# Designing a minibinder for mitochondrial amidoxime-reducing component 1

The target is mitochondrial amidoxime-reducing component 1: MQFCILVHGLEIEGRDCGEAAAQWITSFLKTQPYRLVHFEPHLRPRNSHQILDVFRPTDQIVYSDTSPYLILSEASLADLNSRLEKKVKVTNFRPNIVISGCGVYAEDSWDELLIGDVIMKRIMACSRCILTTVDPDTGVMSRKEPLETLKSYRLCDASEQKLYGKSPLFGQYFVLESTGTIKVGDPVYLLGQ

The starting binder is: MKKKEIVIEVLRVDFDEDDEYELTEEGDSVSIDYDDFDEDDDDEDDETFQELGKLYRLMQLFDDALASAGGVQEIYLVRESR

Modelled complex:
């Protein structure tokens, strides 16, 4: 069954995953009824004029072809954790790809990457919100860390405040220049000088 | 095309070392439709924050499932209207 939902004021189509999935999700949440919907890439229009906004719990679900992948480095997580009394996990930040072997916050300066057959282009930093305070093992939201610490040193320059506001930045959004397959252990090459 | 080699490994906590991950232009994500919550509102009650924590935890669980399946599609959690 297809749903038509609004994402940033644009209608998109999705396929309902059925009653069994909906019942499981609703019983897991024990709050309001939910349904699971998935999209097939050949059915949805691209929205090339939208800038991917910061994902927030109060916003409608955002899909944009400008920011489908979130990259974080192990070095950046380690640096953040060195500043925290209680360490957090990479899953607090929900990256698609985690890269190792680079310097702290190296991803902030990357432009194009080659990983296997895939070329990726950095679009913008990821603004972080209170959702990062959710414990990935329990679902309990502390509403404080790691967000307060990130706000102390990861705010954007004044020149970028229209884009990022007062939200701290952690991780980088990338889009594909070419599609393909990657696997753990693939080398990452910076393209250009 | 000029390139500068850096030895960096791709690592996602949910991948086996030999598993392949297909990357597509639309990406792979779990998203939610949660229209009643303002994260900047200090007056939100504890029940709202508890629901939000469960939703985010569920998104994290689906991230693991998508990674295990090779990142094949975007999925959404859609709140049913009353």
């Amino acid at each position: 069954m297809q749903f038509c939902i609004l994402v940033h004021g644009l209608e998109i189509e999705g396929r309902d995953c059925g009653e069994a999935a909906a019942q499981w999700i609703t019983s897991f949440l024990k709050t309001q009824p939910y349904r699971l919907v998935h999209f097939e890439p050949h059915l949805r229009p691209r929205n090339s004029h939208q800038i991917l906004d910061v994902f927030r719990p109060t916003d409608q679900i955002v899909y944009s072809d400008t920011s489908p992948y979130l990259i974080l480095s192990e070095a950046s997580l380690a640096d953040l954790n060195s500043r925290l009394e209680k360490k957090v996990k990479v899953t607090n930040f929900r990256p698609n790809i985690v890269i190792s072997g680079c310097g702290v916050y190296a991803e902030d300066s990357w432009d194009e990457l080659l990983i296997g057959d895939v070329i990726m282009k950095r679009i913008m930093a990821c603004s972080r919100c209170i959702l990062t305070t959710v414990d990935p093992d329990t679902g309990v939201m502390s509403r404080k860390e790691p967000l307060e610490t990130l706000k102390s040193y990861r705010l954007c320059d004044a020149s970028e405040q229209k884009l990022y506001g007062k939200s701290p930045l952690f991780g980088q959004y990338f889009v594909l220049e070419s599609t393909g397959t990657i696997k753990v252990g693939d080398p990452v090459y910076l393209l250009g000088q | 095309m000029k390139k500068k080699e850096i030895v960096i490994e791709v690592l996602r906590v949910d991948f086996d070392e030999d598993d392949e991950y297909e990357l597509t232009e639309e990406g792979d994500s779990v998203s939610i439709d949660y229209d009643d919550f303002d994260e900047d509102d200090d007056d939100e009650d504890d029940e709202t924050f508890q629901e939000l924590g469960k939703l985010y935890r569920l998104m994290q669980l689906f991230d693991d499932a998508l990674a295990s399946a090779g990142g094949v599609q975007e999925i959404y959690l859609v709140r049913e209207s009353r």

All structures and outcomes here are inferred from a model's predictions of the interface, not measured.

## Mutant 1

We change Ile8 to Trp, Val10 to Met and Asp16 to Ile, and the ranking stays about level. In the starting binder, Ile8 and Val10 lie on a strand that pairs with the target's backbone, with Ile8 against target residues Ile99 to Cys102. The model cannot place the mutant reliably, so we have no new contacts to compare. We keep the parent sequence.

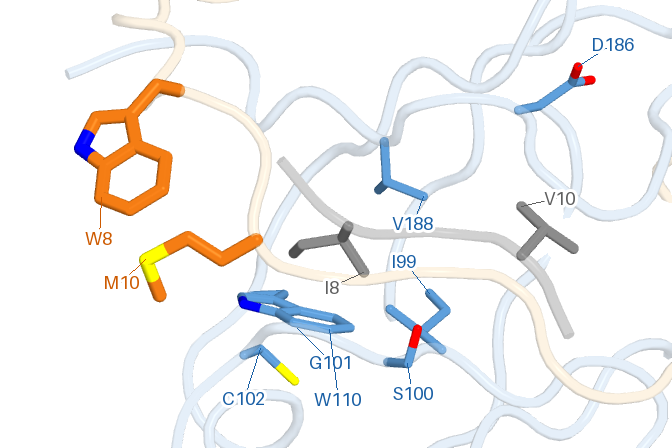
Ile8 to Trp and Val10 to Met, overlaid on the parent's pose near target Ile99, Ser100 and Val188, with old side chains gray, new ones orange and target residues blue. Throughout, dashed lines are the polar contacts of just the one model drawn; a bond that most other predictions lack is treated as absent in the text.

## Mutant 2

Asp33 to Ser, Glu39 to Ala and Asp42 to Ser bring no predicted gain or loss. Of these binder residues, only Glu39 has much contact, resting against target Cys129 and Ile130, and alanine just grazes Ile130. These loop acids seem dispensable, but we leave them in place.

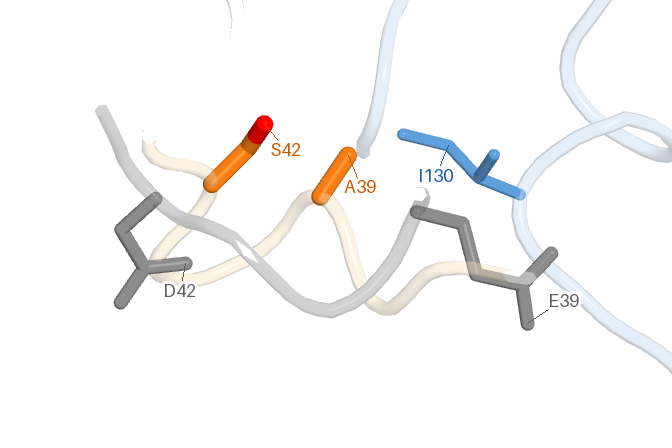
Glu39 to Ala and Asp42 to Ser with target Ile130, the parent overlaid on the mutant's pose.

## Mutant 3

With Glu9 to Leu, the mutant ranks about the same. Binder Glu9 bonds to target Ser100 through its backbone, which leucine could also do in principle. The mutant's placement is too uncertain to tell, and the parent sequence stays.

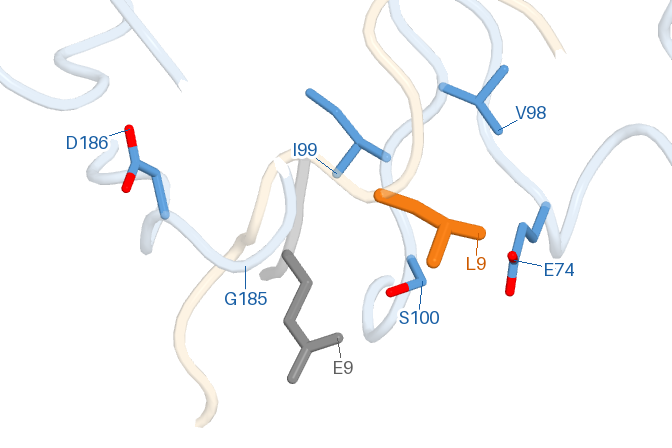
Glu9 to Leu, overlaid on the parent's pose near target Val98, Ile99 and Ser100.

## Mutant 4

Next come Glu5 to Val, Ile8 to Lys and Glu39 to Arg, which together are expected to help. The pose shifts, and the binder's first strand slides along by about three residues. Val5 takes over the backbone bond to target Val188 from position 8, and nestles against target Cys102. Lys8 now pairs with target Val98 and forms a salt bridge with target Glu74, while Arg39 finds no lasting partner.

A hydrophobic residue and a positive charge both seem well placed, though we cannot divide the credit. All three changes enter the parent sequence.

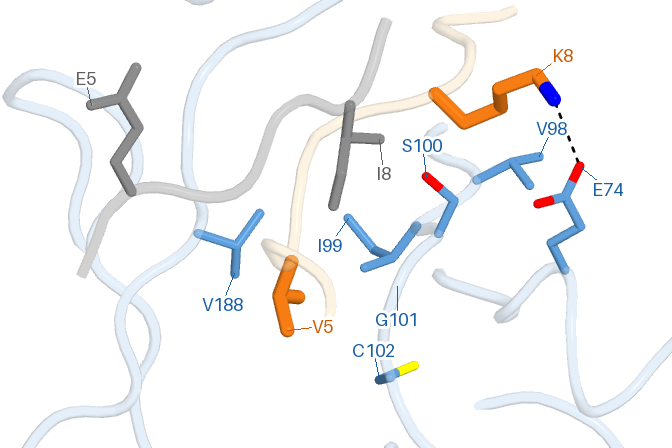
Ile8 to Lys and Glu5 to Val near target Glu74, Val98, Cys102 and Val188, the parent overlaid on the mutant's pose.

## Mutant 5

Lys8 to Tyr, Phe37 to Leu and Glu51 to Tyr give a large predicted loss. Tyrosine cannot replace the salt bridge from binder Lys8 to target Glu74, and we also remove the binder glutamate that hydrogen-bonds to target Thr31 and Tyr34. Phe37 has no stable contact to lose. With three changes and no trustworthy pose, the cause stays open, and we discard the mutant.

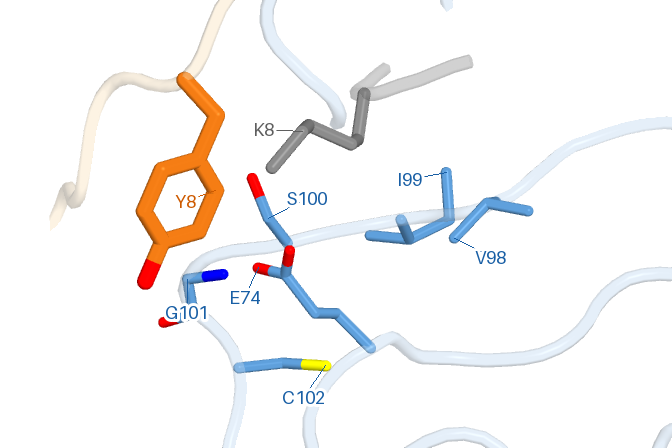
Lys8 to Tyr, overlaid on the parent's pose near target Glu74, Val98 and Ser100.

## Mutant 6

Changing Ile6 to Thr makes the binder rank better. Threonine keeps the backbone bond to target Ser100 and the contacts with target Gly185 and Asp186, and adds another hydrogen bond to Ser100. Like isoleucine, it has a branched shape that suits a strand, but its hydroxyl probably fits this polar spot better. We carry Thr6 forward.

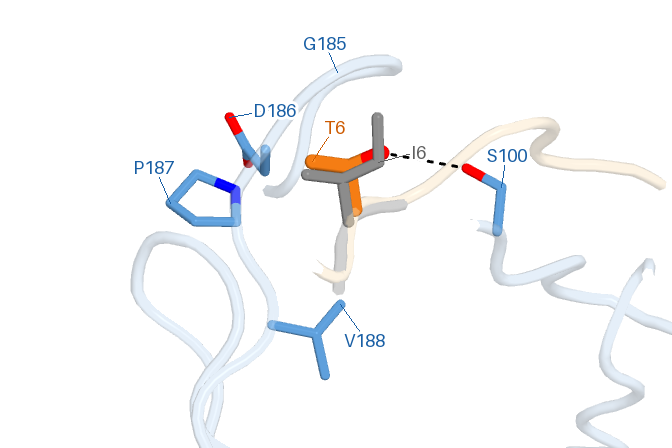
Ile6 to Thr beside target Ser100, Gly185 and Asp186.

## Mutant 7

Next door, Val7 to Leu is predicted to be neutral. Both residues pair with the backbone of target Gly185 and Asp186. Leucine gives up target Ile115 and reaches Ile97 and Ile182, while binder Thr6 loses its extra hydrogen bond. The gains and losses may cancel, and Val7 stays.

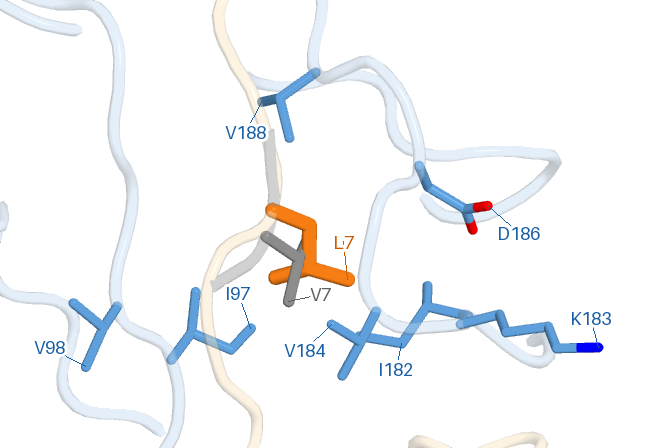
Val7 to Leu among target Ile97, Ile182, Val184 and Asp186.

## Mutant 8

Lys3 to Arg, Leu23 to Phe and Tyr56 to Phe leave the ranking essentially where it is. Binder Leu23 occupies a hydrophobic patch formed by target Tyr69, Val118, Met120, Leu176 and Ile182, and phenylalanine fits there too, trading Leu176 for Ile97. Arg3 leans on target Gly101, while Phe56 loses tyrosine's hydrogen bonds but touches more neighbors. None of the three is adopted.

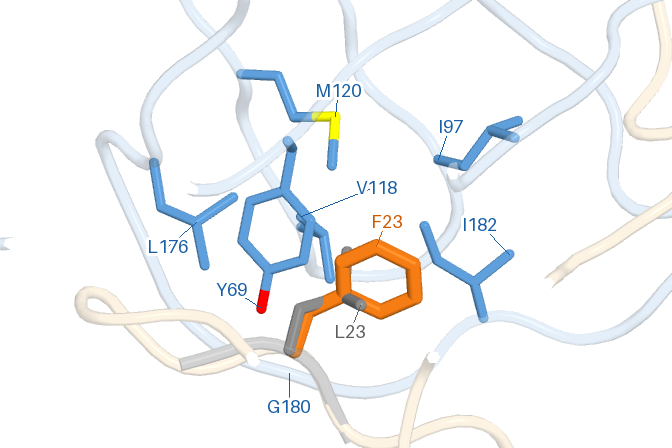
Leu23 to Phe among target Tyr69, Ile97, Val118, Met120 and Ile182.

## Mutant 9

What about Tyr56 to Phe alone? Again, the rank hardly moves. This residue on the binder's helix loses its hydrogen bonds to the backbone of target Thr91 and Asn92, but the ring stays against target Arg94 and Val134 and adds Pro136. The hydroxyl therefore looks optional, though we retain tyrosine.

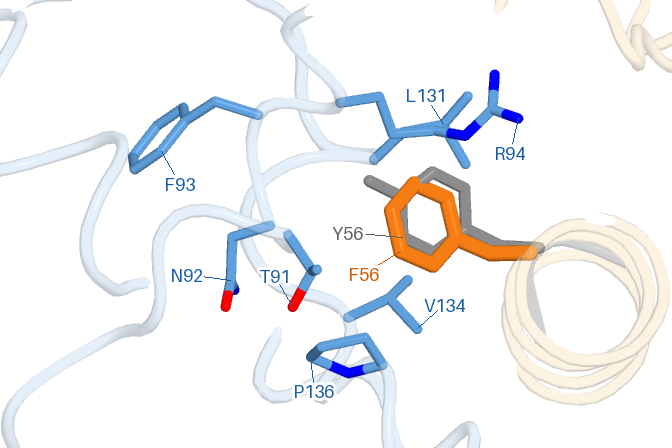
Tyr56 to Phe near target Thr91, Asn92, Arg94, Val134 and Pro136.

## Mutant 10

Lys8 to Phe, by itself, ranks far worse. The model no longer settles on a placement, and phenylalanine has no charge to offer target Glu74. That salt bridge may help hold the strand in its shifted register, or a ring may simply fit badly there. Either reading could also account for mutant 5. Lys8 stays.

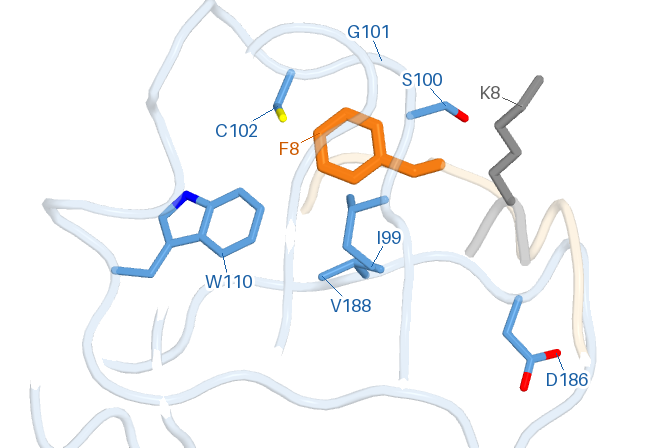
Lys8 to Phe, overlaid on the parent's pose near target Ile99, Ser100 and Val188.

## Mutant 11

Now we change the binder's Glu25 to Lys, Glu26 to Tyr and Glu74 to Gln, for a predicted gain. Where Glu25 only brushes the surface, Lys25 hydrogen-bonds to target Gln60. Tyr26 keeps target Pro45 and Val62 as neighbors and extends to Gln60. On the binder's last strand, Gln74 preserves the backbone bond to target Phe39 and also lies against that residue.

Closer packing and less negative charge could both contribute, but no change is isolated. All three join the parent sequence.

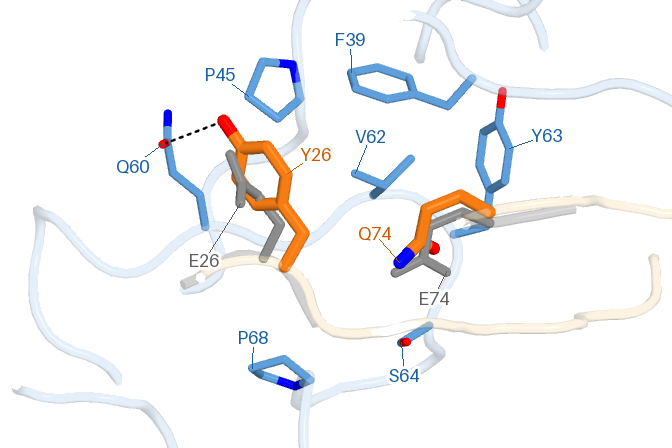
Glu74 to Gln and Glu26 to Tyr near target Phe39, Pro45, Gln60, Val62 and Tyr63.

## Mutant 12

Lys4 to Asn, Val7 to Asn and Val10 to Tyr are expected to hurt badly. The pose shifts: Asn7 loses valine's backbone bonds and its contacts with target Ile97, Ile115 and Val184, and binder Val5 lets go of target Val188. Tyr10 moves from target Ile182 to Val188, and Asn4 bonds to target Gly192.

A polar residue at position 7, where valine and leucine both fit, is a plausible cause, although the other changes may share the blame. We set this mutant aside.

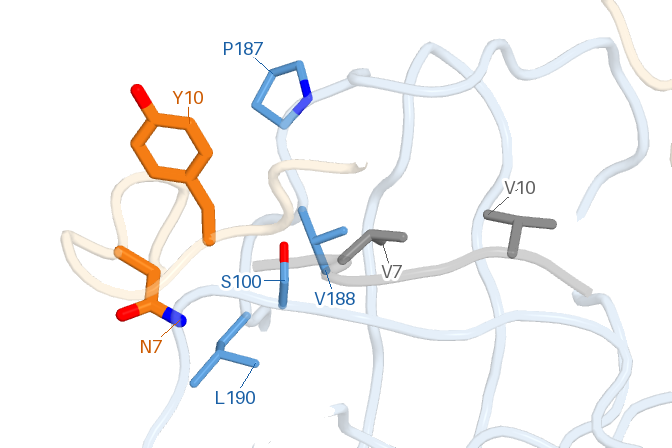
Val7 to Asn and Val10 to Tyr near target Ser100, Val188 and Leu190, the parent overlaid on the mutant's pose.

## Mutant 13

Asp28 to Gln ranks better. This binder loop residue has little contact either way, skimming target Asn96 before and Ser64 after. Its neighbor Ser29 gains contacts with target Tyr63 and Ser64, but others vanish, including the salt bridge from binder Glu80 to target Arg35. The contacts do not clearly explain the gain. Gln28 goes into the parent sequence.

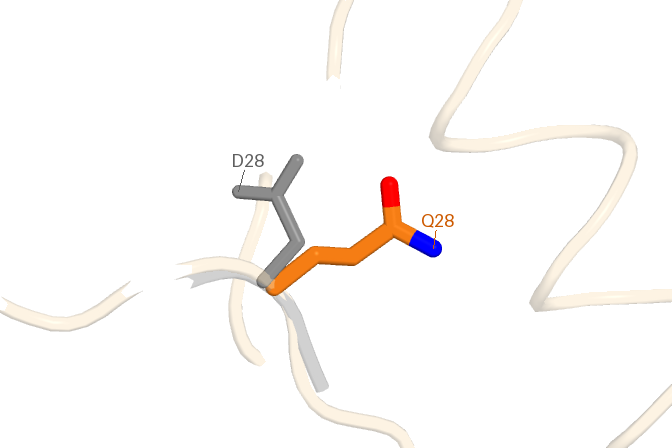
Asp28 to Gln, with no target residue close enough to be drawn.

## Mutant 14

Ser29 to Asn comes with a predicted loss. Binder Ser29 sits against target Tyr63 and Ser64 and hydrogen-bonds to the Ser64 backbone. Asparagine bonds to the Tyr63 backbone instead and no longer packs against that residue, while binder Tyr34 loses contact with target Asp65. The smaller side chain apparently fits better, so we keep it.

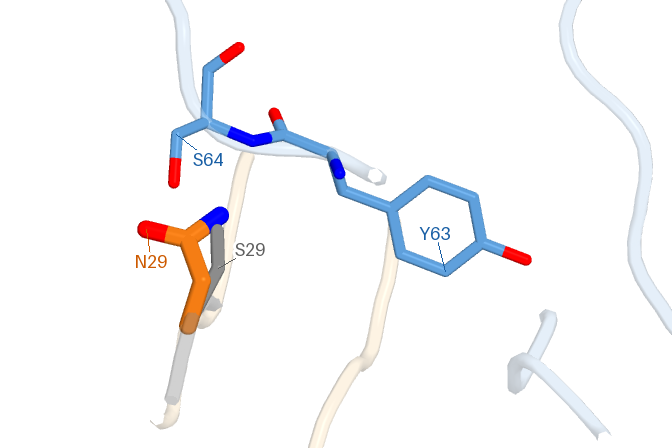
Ser29 to Asn beside target Tyr63 and Ser64.

## Mutant 15

For Glu44 to Leu, Phe49 to Glu and Tyr56 to Phe, the prediction is little changed. Binder Glu49 forms a salt bridge with target Arg143 but gives up phenylalanine's contact with target Ile130. Leu44 reaches that isoleucine and target Met141, perhaps compensating, and Phe56 again trades hydrogen bonding for packing. The parent sequence stands.

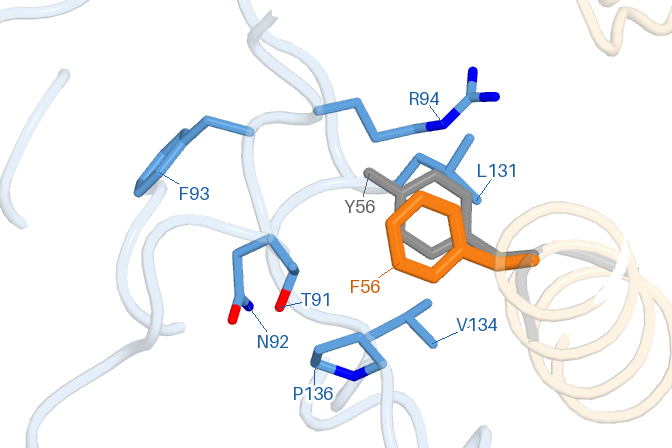
Tyr56 to Phe near target Asn92, Arg94, Leu131, Val134 and Pro136.

## Mutant 16

Combining Thr6 to Glu, Leu52 to Tyr and Phe62 to Asp ranks much worse. Glu6 loses threonine's extra bond to target Ser100 and brings a negative charge toward target Asp186. On the binder's helix, Tyr52 loses leucine's hold on target Leu131 and only grazes Met141, while Asp62 abandons target Leu36. Any of these could be costly, and we keep none.

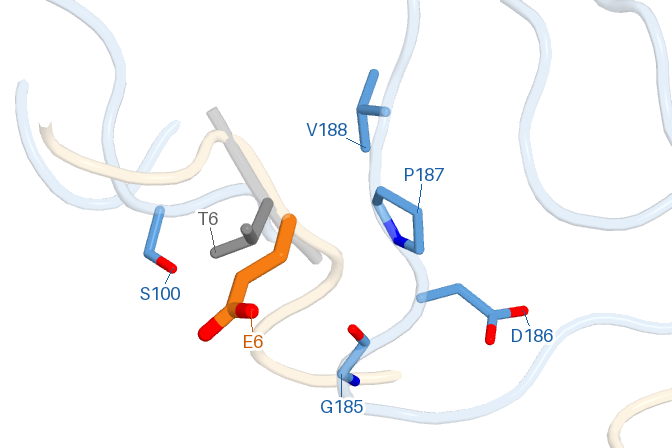
Thr6 to Glu beside target Ser100, Gly185 and Asp186.

## What this target wants

The best design carries the changes from mutants 4, 6, 11 and 13. It ranks far better than the start, and its interface is predicted with confidence.

Its sequence is: MKKKVTVKEVLRVDFDEDDEYELTKYGQSVSIDYDDFDRDDDDEDDETFQELGKLYRLMQLFDDALASAGGVQQIYLVRESR

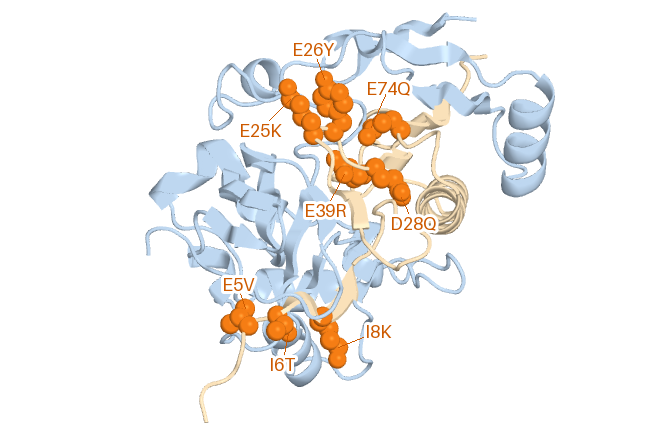
The final complex, with the target pale blue, the binder pale orange and side chains that differ from the start as orange spheres.

The predictions favor a binder whose strands pair with the target's backbone, and the clearest side-chain preferences lie on the first strand. They favor valine at binder position 5, a small hydroxyl at 6 facing target Ser100, an aliphatic residue at 7, and lysine at 8 opposite target Glu74.

Further along the binder, position 23 takes leucine or phenylalanine in its hydrophobic patch. Lys25, Tyr26 and Gln74 are favored as a group around target Gln60 to Tyr63, along with neutral glutamine at 28 and small serine at 29. The helix presents hydrophobic residues at 52 and 62, and either aromatic ring tested at 56.

The predictions argue against an aromatic ring at binder position 8 and asparagine at 29. With less certainty, because these changes come in groups, they also discourage a polar residue at 7, acids at 6 or 62, and bulkier rings at 10 or 52.